Scientist: The target is an HPt domain-containing protein from Zhongshania, possibly just one domain of it: MSQNNKHTPESIDAQLAELQKGYISKLSEKLQAIMVLWNTYTANKNDADELHKLYRAVHSVAGTSAMLNITEVHQICAEIELILLQMLNPEADEISDHTKLHQLFSQLQILRSNHDFKAMPINLNEHLS

The starting design is a 79-residue minibinder: SEEERRLKRFYRELLRRVGGGGDDDDISDDDTVEELYRKLLRRVRSAKVRAIADYLYYSYVLGEDYYFPPSYKRAFFNN

Structure prediction before any mutation:
Amino acid sequence: MSQNNKHTPESIDAQLAELQKGYISKLSEKLQAIMVLWNTYTANKNDADELHKLYRAVHSVAGTSAMLNITEVHQICAEIELILLQMLNPEADEISDHTKLHQLFSQLQILRSNHDFKAMPINLNEHLS
Amino acid sequence: SEEERRLKRFYRELLRRVGGGGDDDDISDDDTVEELYRKLLRRVRSAKVRAIADYLYYSYVLGEDYYFPPSYKRAFFNN
Repeated sequence: MSQNNKHTPESIDAQLAELQKGYISKLSEKLQAIMVLWNTYTANKNDADELHKLYRAVHSVAGTSAMLNITEVHQICAEIELILLQMLNPEADEISDHTKLHQLFSQLQILRSNHDFKAMPINLNEHLS
Repeated sequence: SEEERRLKRFYRELLRRVGGGGDDDDISDDDTVEELYRKLLRRVRSAKVRAIADYLYYSYVLGEDYYFPPSYKRAFFNN
């Protein structure tokens, strides 16, 4: 049926929804990769390169989920991102609270296990003016 | 490829909505994905729409993860 309307382009809203679905289909693997980086970092404490790798991976998911309105993933990753950024600061005297990080990564793992990646529709009309 | 065809259609549609269909010198049936992307970067002023275009280009054409600027929250949520 859709091929009979081959000259009618898909709406932007439909294409954005497909973008959201495409990212969500890969999100479980991306979160698993983050969990591996977290485990590697905890096994090799004080390795700045491993901390930077973890931060960059979390930052990427936090940014993309914000862009695509995947709110719960963004919220958890943004909290993790903030703590990791503080840990990257060599002038910080505070011992980063690994207990909070373990809690946040556990929340993220639960989302991954349940495949609970809700996305709110993206409204480009507010962004194209 | 099919992915490139989908991306071309998406970029063309964005350019059409942003430009209001006014300047056909900037949009050609022969444009490559890269040419459409560059035209989008010149015309789109929304940080979120630019990020979507960048993300798609890096992901599907370059095969790379897109690195968001550190201030992405301000750009996406506070105008």

All structures and binding effects here are inferred by computation, not measured.

The first trial is Asp65→Glu, in a binder loop. What happens?

Colleague: Predicted affinity rises. Asp65 forms a salt bridge with the target's Lys30, whereas Glu65 hydrogen-bonds to the target's Ser60. Glutamate keeps the charge and reaches farther, which may suit this polar patch. The replacement joins the baseline, the best design so far, on which each trial builds.

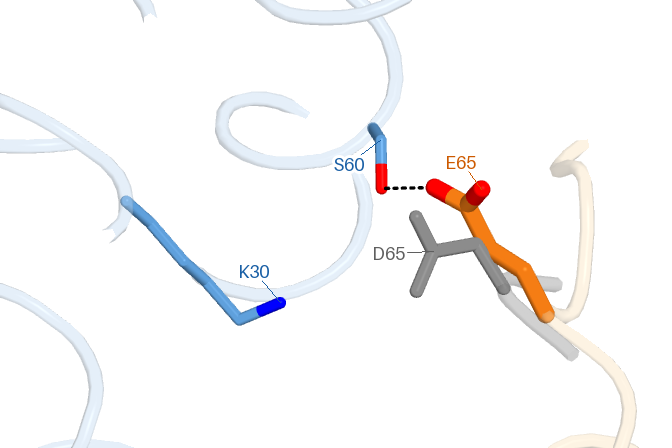
Asp65→Glu near target Lys30 and Ser60, with the old side chain gray, the new one orange and target residues blue. Throughout, dashed lines are the polar contacts of just the one model drawn; some don't hold up in repeat predictions, and the text doesn't count them.

Scientist: What about Arg9→His, in the binder's first helix?

Colleague: Predicted affinity holds steady. Arg9 has no lasting contact, and histidine only grazes the target's Glu10 and Gln15, apparently too lightly to matter. The baseline keeps arginine.

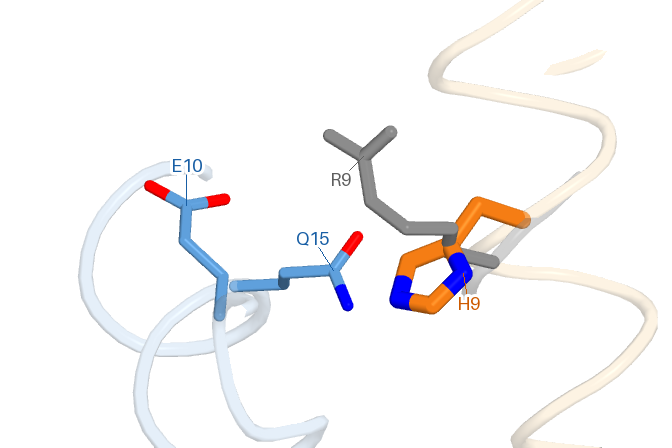
Arg9→His beside target Glu10 and Gln15.

Scientist: And Lys73→Arg, in the fourth helix?

Colleague: There is little change in predicted affinity. Lysine rests against the target's His74, while arginine forms a salt bridge with its Glu81 and touches Leu82. The charges match, but exposed salt bridges often add little because water competes for both partners. Lysine stays.

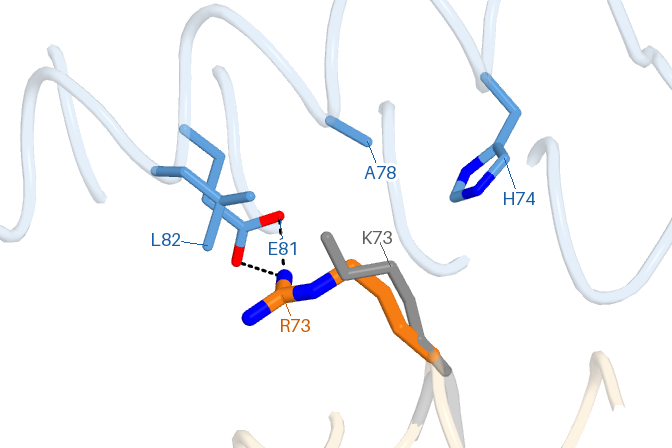
Lys73→Arg with target His74, Ala78, Glu81 and Leu82.

Scientist: What does Arg6→Met do in the first helix?

Colleague: It makes predicted affinity fall. Either side chain only brushes the target's Gln15, so the local contacts don't explain it. Farther away, some contacts form, while the binder's Tyr72 leaves the target's His59 and Ala62. We keep arginine.

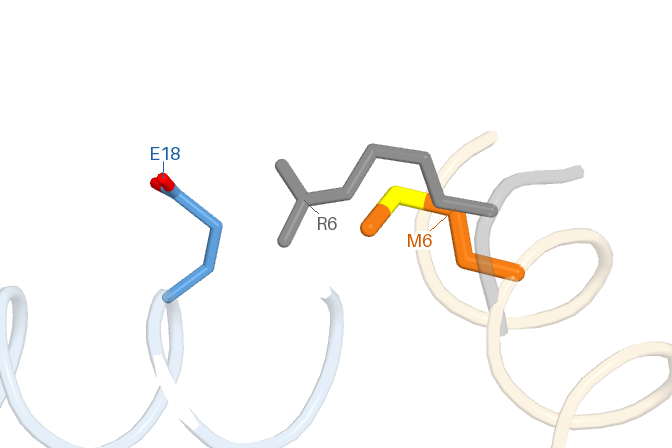
Arg6→Met near target Glu18.

Scientist: In the same helix, how does Phe10→Met + Glu13→Val fare?

Colleague: Predicted affinity falls. Phe10 covers the target's Ile12, Gln15 and Leu16; methionine misses Ile12, though Val13 touches it as glutamate does. The binder's Lys48 also loses its hydrogen bond to the target's Asn69. A flexible chain may cover this patch less well than a ring, but either replacement could be responsible. Neither is kept.

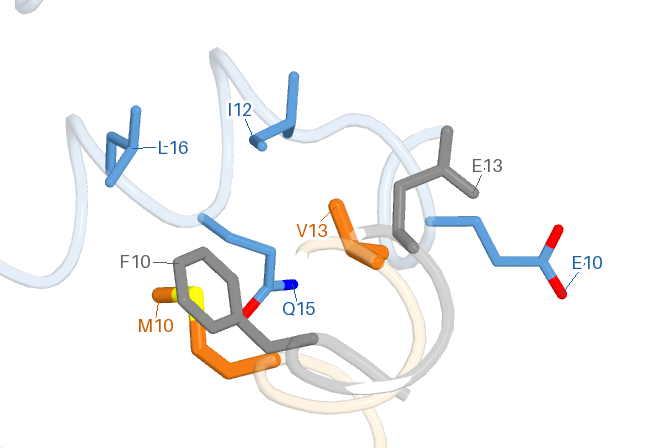
Phe10→Met + Glu13→Val with target Glu10, Ile12, Gln15 and Leu16.

Scientist: How about Ala51→Phe, in the third helix?

Colleague: Here predicted affinity falls. Alanine sits against the target's Met67. Phenylalanine reaches Thr64 as well, but the binder's Ile52 and Tyr55 both lose touch with Met67. The ring seems to crowd out its neighbors, so alanine remains.

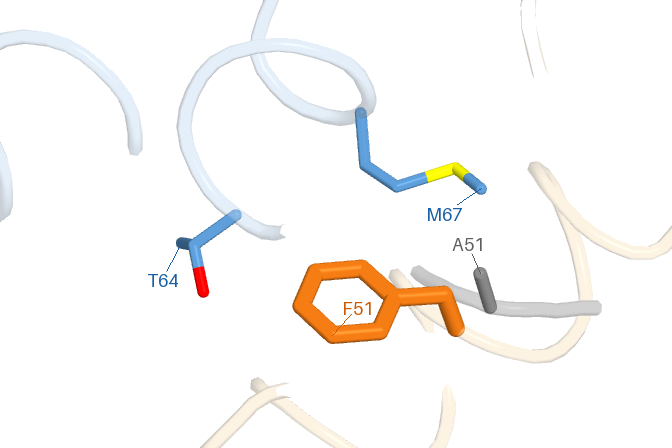
Ala51→Phe against target Thr64 and Met67.

Scientist: And next door, Ile52→Val?

Colleague: Predicted affinity falls sharply. Isoleucine spans the target's Leu16 and Met67, whereas valine, one carbon smaller, reaches only Met67. The binder's Ala51 slips off Met67 too. Shortening the side chain probably leaves a gap in a closely fitted hydrophobic patch. Ile52 stays.

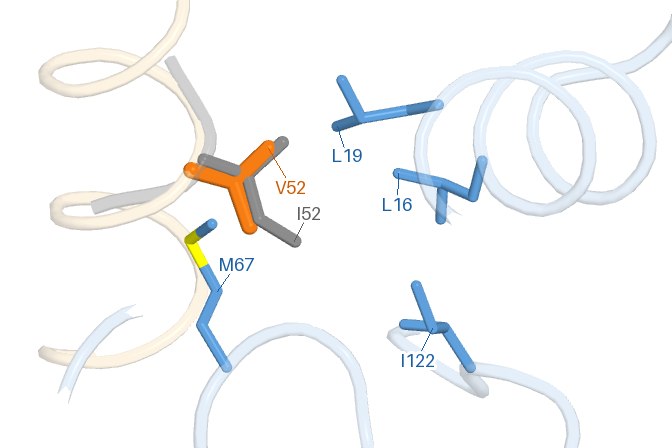
Ile52→Val among target Leu16, Leu19, Met67 and Ile122.

Scientist: What comes of Phe10→Tyr?

Colleague: A fall in predicted affinity. Tyrosine still lies against the target's Gln15 and Leu16 but loses Ile12, as methionine does. Its hydroxyl may be awkward to fit on this largely nonpolar surface, so an aromatic ring alone seems insufficient. Phenylalanine is retained.

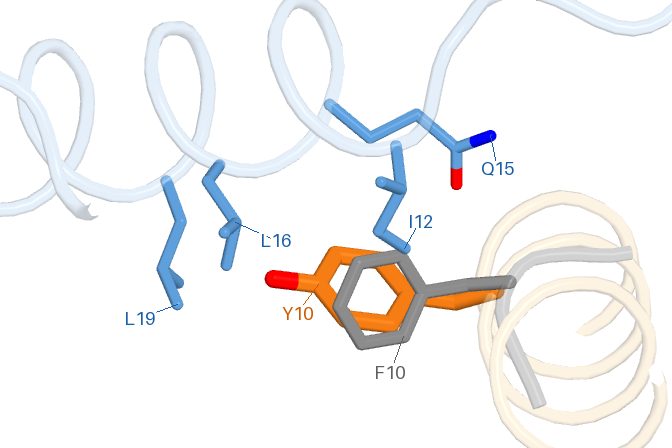
Phe10→Tyr with target Ile12, Gln15, Leu16 and Leu19.

Scientist: And Tyr55→Met, in the third helix?

Colleague: Predicted affinity falls. Tyrosine contacts the target's Leu19, Thr64 and Met67, and methionine gives up Thr64. In the following binder loop, Glu65 and the backbone of Phe68 lose their hydrogen bonds to the target's Ser60 and His59, respectively. The broad ring may help seat that loop, and it stays.

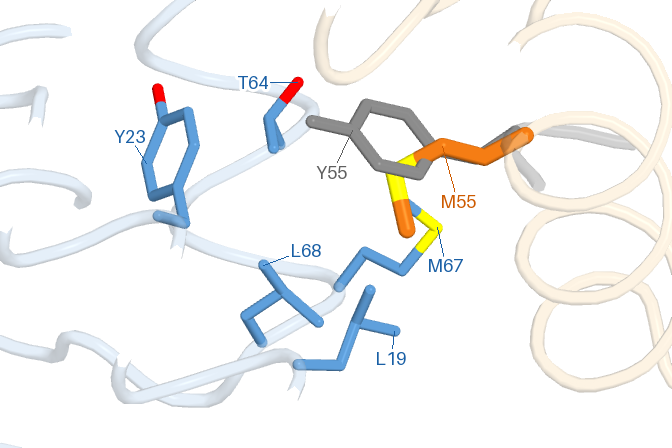
Tyr55→Met among target Leu19, Tyr23, Thr64, Met67 and Leu68.

Scientist: What about Tyr60→Phe + Tyr67→Glu, in the third helix and the loop after it?

Colleague: Predicted affinity is essentially unchanged. Neither residue at position 60 makes a steady contact. Tyr67 leans on the target's Arg56 and His59, and glutamate lets go of both, suggesting that this packing is dispensable. The baseline stands.

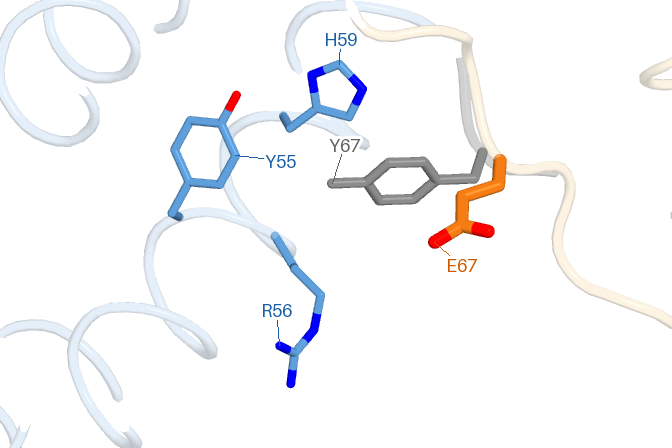
Tyr67→Glu near the target's Tyr55, Arg56 and His59.

Scientist: How does Leu14→Lys + Ala51→Arg turn out, across the first and third helices?

Colleague: Predicted affinity falls steeply, and no reliable bound arrangement emerges, so the new contacts are unknown. The original leucine and alanine meet the target's Ile12 and Met67, respectively. Burying charges against such greasy residues is plausibly costly, though the blame can't be divided. Both replacements are dropped.

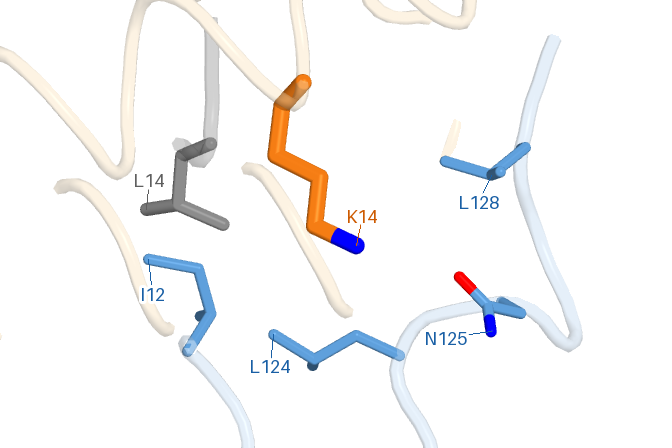
Leu14→Lys with target Ile12, Leu124, Asn125 and Leu128.

Scientist: And Glu13→Gln, in the first helix?

Colleague: Predicted affinity rises. Glutamine preserves the contact with the target's Ile12 and adds a hydrogen bond to its Gln15. An amide can donate hydrogen bonds as well as accept them, and losing the charge may help near the target's acidic Glu10. The binder's Arg17 and Ser46 also gain hydrogen bonds to the target's Asn125 and His127, respectively. Gln13 joins Glu65 in the baseline.

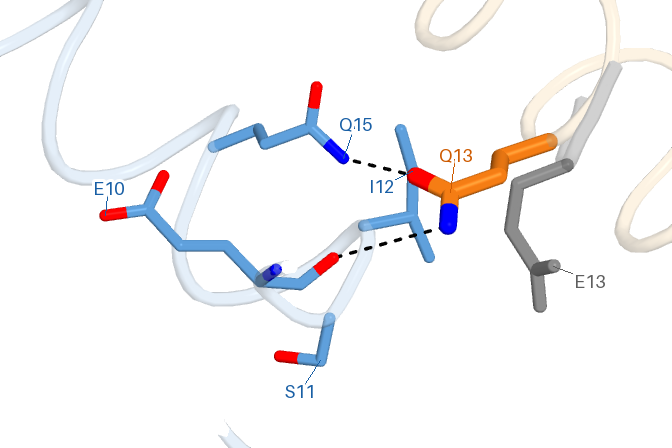
Glu13→Gln beside target Glu10, Ser11, Ile12 and Gln15.

Scientist: What does Pro70→Asn do in the fourth helix?

Colleague: Predicted affinity falls, and contacts offer no explanation, since neither residue steadily touches the target. Proline's rigidity may help shape the start of this helix. It is kept.

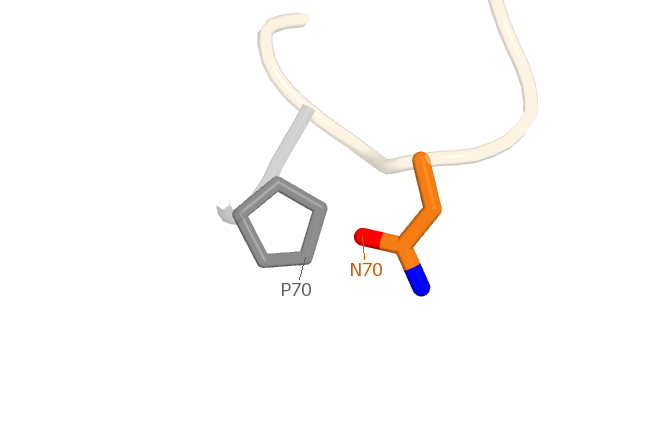
Pro70→Asn, with the old binder laid onto the new pose and no target residue close enough to draw.

Scientist: How about Val18→Ile + Phe77→Gln, in the first helix and the binder's tail?

Colleague: Predicted affinity stays about level. Val18 touches the target's Leu124, His127 and Leu128, and its backbone hydrogen-bonds to Ser129; isoleucine keeps only Leu128. Gln77 abandons phenylalanine's contacts with the target's Ala66 and His74. New packing elsewhere, such as the binder's Val49 on the target's Leu128, may compensate. Neither replacement is adopted.

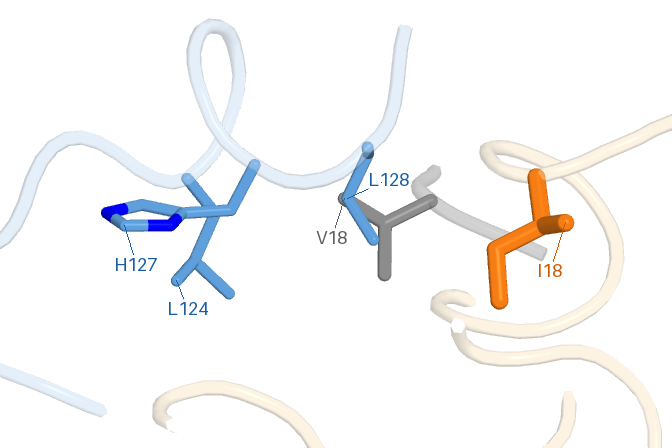
Val18→Ile with target Leu124, His127 and Leu128.

Scientist: And Leu56→Ala, in the third helix?

Colleague: It leaves predicted affinity much the same. Alanine still touches the target's Leu19, as leucine does, so the extra bulk appears unnecessary. The baseline keeps leucine.

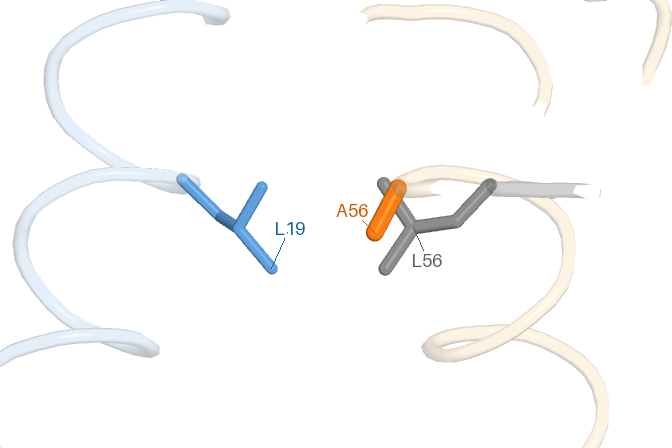
Leu56→Ala beside target Leu19.

Scientist: What happens with Phe10→Tyr + Ile52→Met?

Colleague: Predicted affinity falls a long way, with no dependable pose to inspect. Both original residues contact the target's Leu16, so the pair may disturb that patch from both sides. Tyr10 is unfavorable alone on an earlier baseline, but methionine's share isn't isolated. Neither is carried forward.

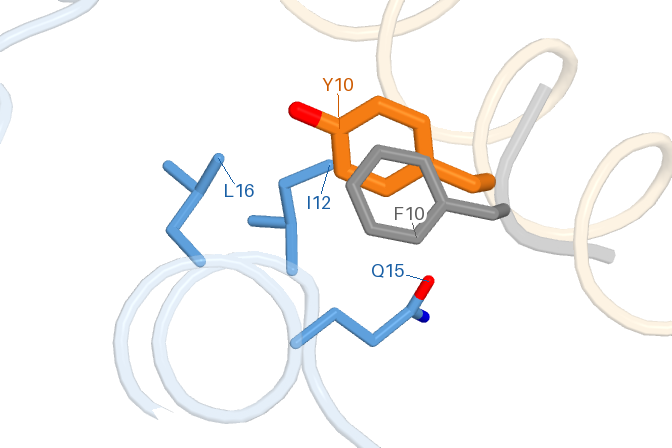
Phe10→Tyr near target Ile12, Gln15 and Leu16.

Scientist: And Leu14→Val + Tyr67→Glu?

Colleague: Predicted affinity hardly moves. Valine trades leucine's contacts with the target's Ile12 and Leu124 for Leu128. Glu67 forms a salt bridge with the target's Arg56, which tyrosine only skims in this baseline. Both changes may be tolerated, or they may offset each other. The baseline is unchanged.

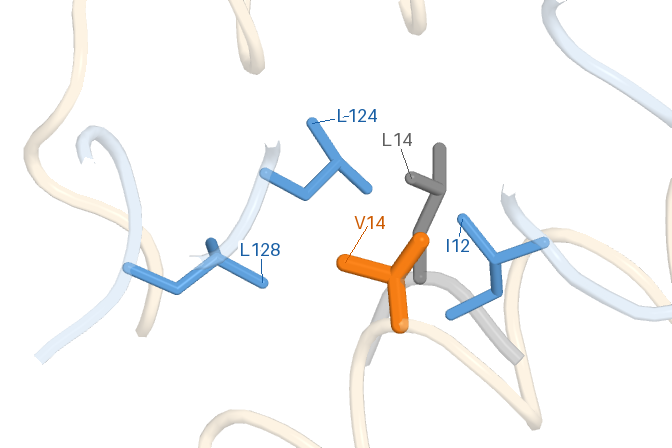
Leu14→Val with target Ile12, Leu124 and Leu128.

Scientist: What about Arg9→Tyr?

Colleague: Predicted affinity falls. Tyrosine reaches the target's Pro9, where arginine has no steady partner, but the binder's Arg17 and Val18 come away from the target's Leu124. The new contact may shift the helix unfavorably. Arg9 stays.

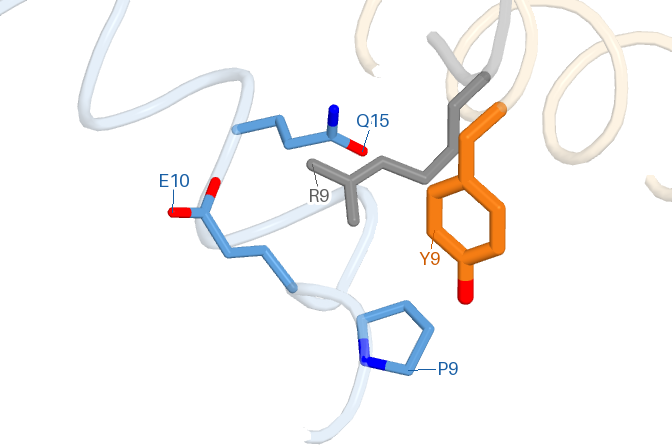
Arg9→Tyr near target Pro9, Glu10 and Gln15.

Scientist: And Leu56→Ala + Lys73→Arg?

Colleague: Predicted affinity rises. Ala56 no longer touches the target's Leu19, while the binder's Tyr55 gains Leu19 and Tyr23, and its Ile52 reaches the target's Ile122. Arg73 keeps the salt bridge that lysine makes with the target's Glu81 in this baseline, but leaves His74. The smaller alanine may let the third helix settle differently. Still, each replacement is neutral alone, arginine on an earlier baseline, so the credit belongs to the pair. Both are kept.

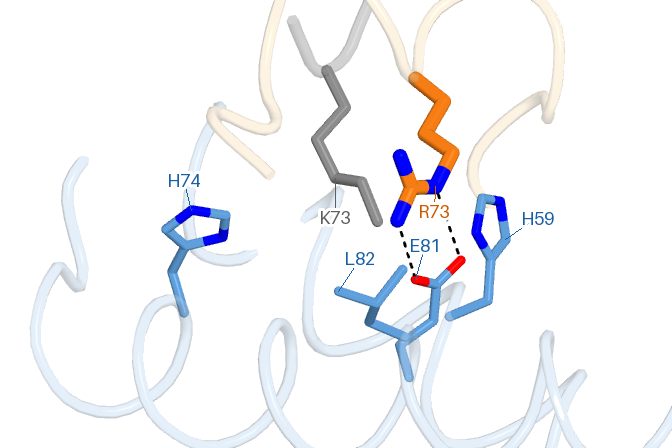
Lys73→Arg with target His59, His74, Glu81 and Leu82.

Scientist: Which design comes out best overall?

Colleague: The one carrying Glu13→Gln + Leu56→Ala + Asp65→Glu + Lys73→Arg. Its predicted affinity is far above that of the start, and its interface is modelled with confidence. Its sequence is: SEEERRLKRFYRQLLRRVGGGGDDDDISDDDTVEELYRKLLRRVRSAKVRAIADYAYYSYVLGEEYYFPPSYRRAFFNN

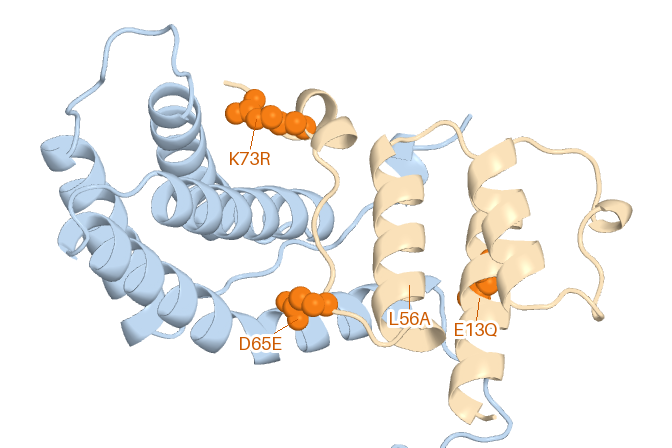
The whole final complex, with the target pale blue, the binder pale orange and side chains that differ from the start as orange spheres.

Scientist: So what does this target want from a binder?

Colleague: The predictions favor closely fitted hydrophobic packing over the target's Ile12, Leu16, Leu19 and Met67. On the binder, that means phenylalanine at 10, isoleucine at 52 and the broad ring of tyrosine at 55, with a small residue at 51 and a nonpolar one at 14. The binder's Phe68 and Phe76 extend the packing to the target's Gly63 and Ala66, though no trial tests them.

Around that core, they favor polar partners: a neutral amide at binder position 13 for the target's Gln15, and glutamate at 65, which pairs with the target's Lys30 in the final model. Arginine at 73, facing the target's Glu81, is favored together with alanine at 56. Positions 60, 67 and 77 appear more forgiving, though they change only in paired replacements.

The predictions argue against shortening Ile52, adding a hydroxyl to Phe10, removing the ring at 55, crowding position 51 or putting charges into the hydrophobic patch. They also favor keeping Arg6 and Pro70, despite little or no target contact, and avoiding tyrosine at 9, where a new contact comes with the loss of others.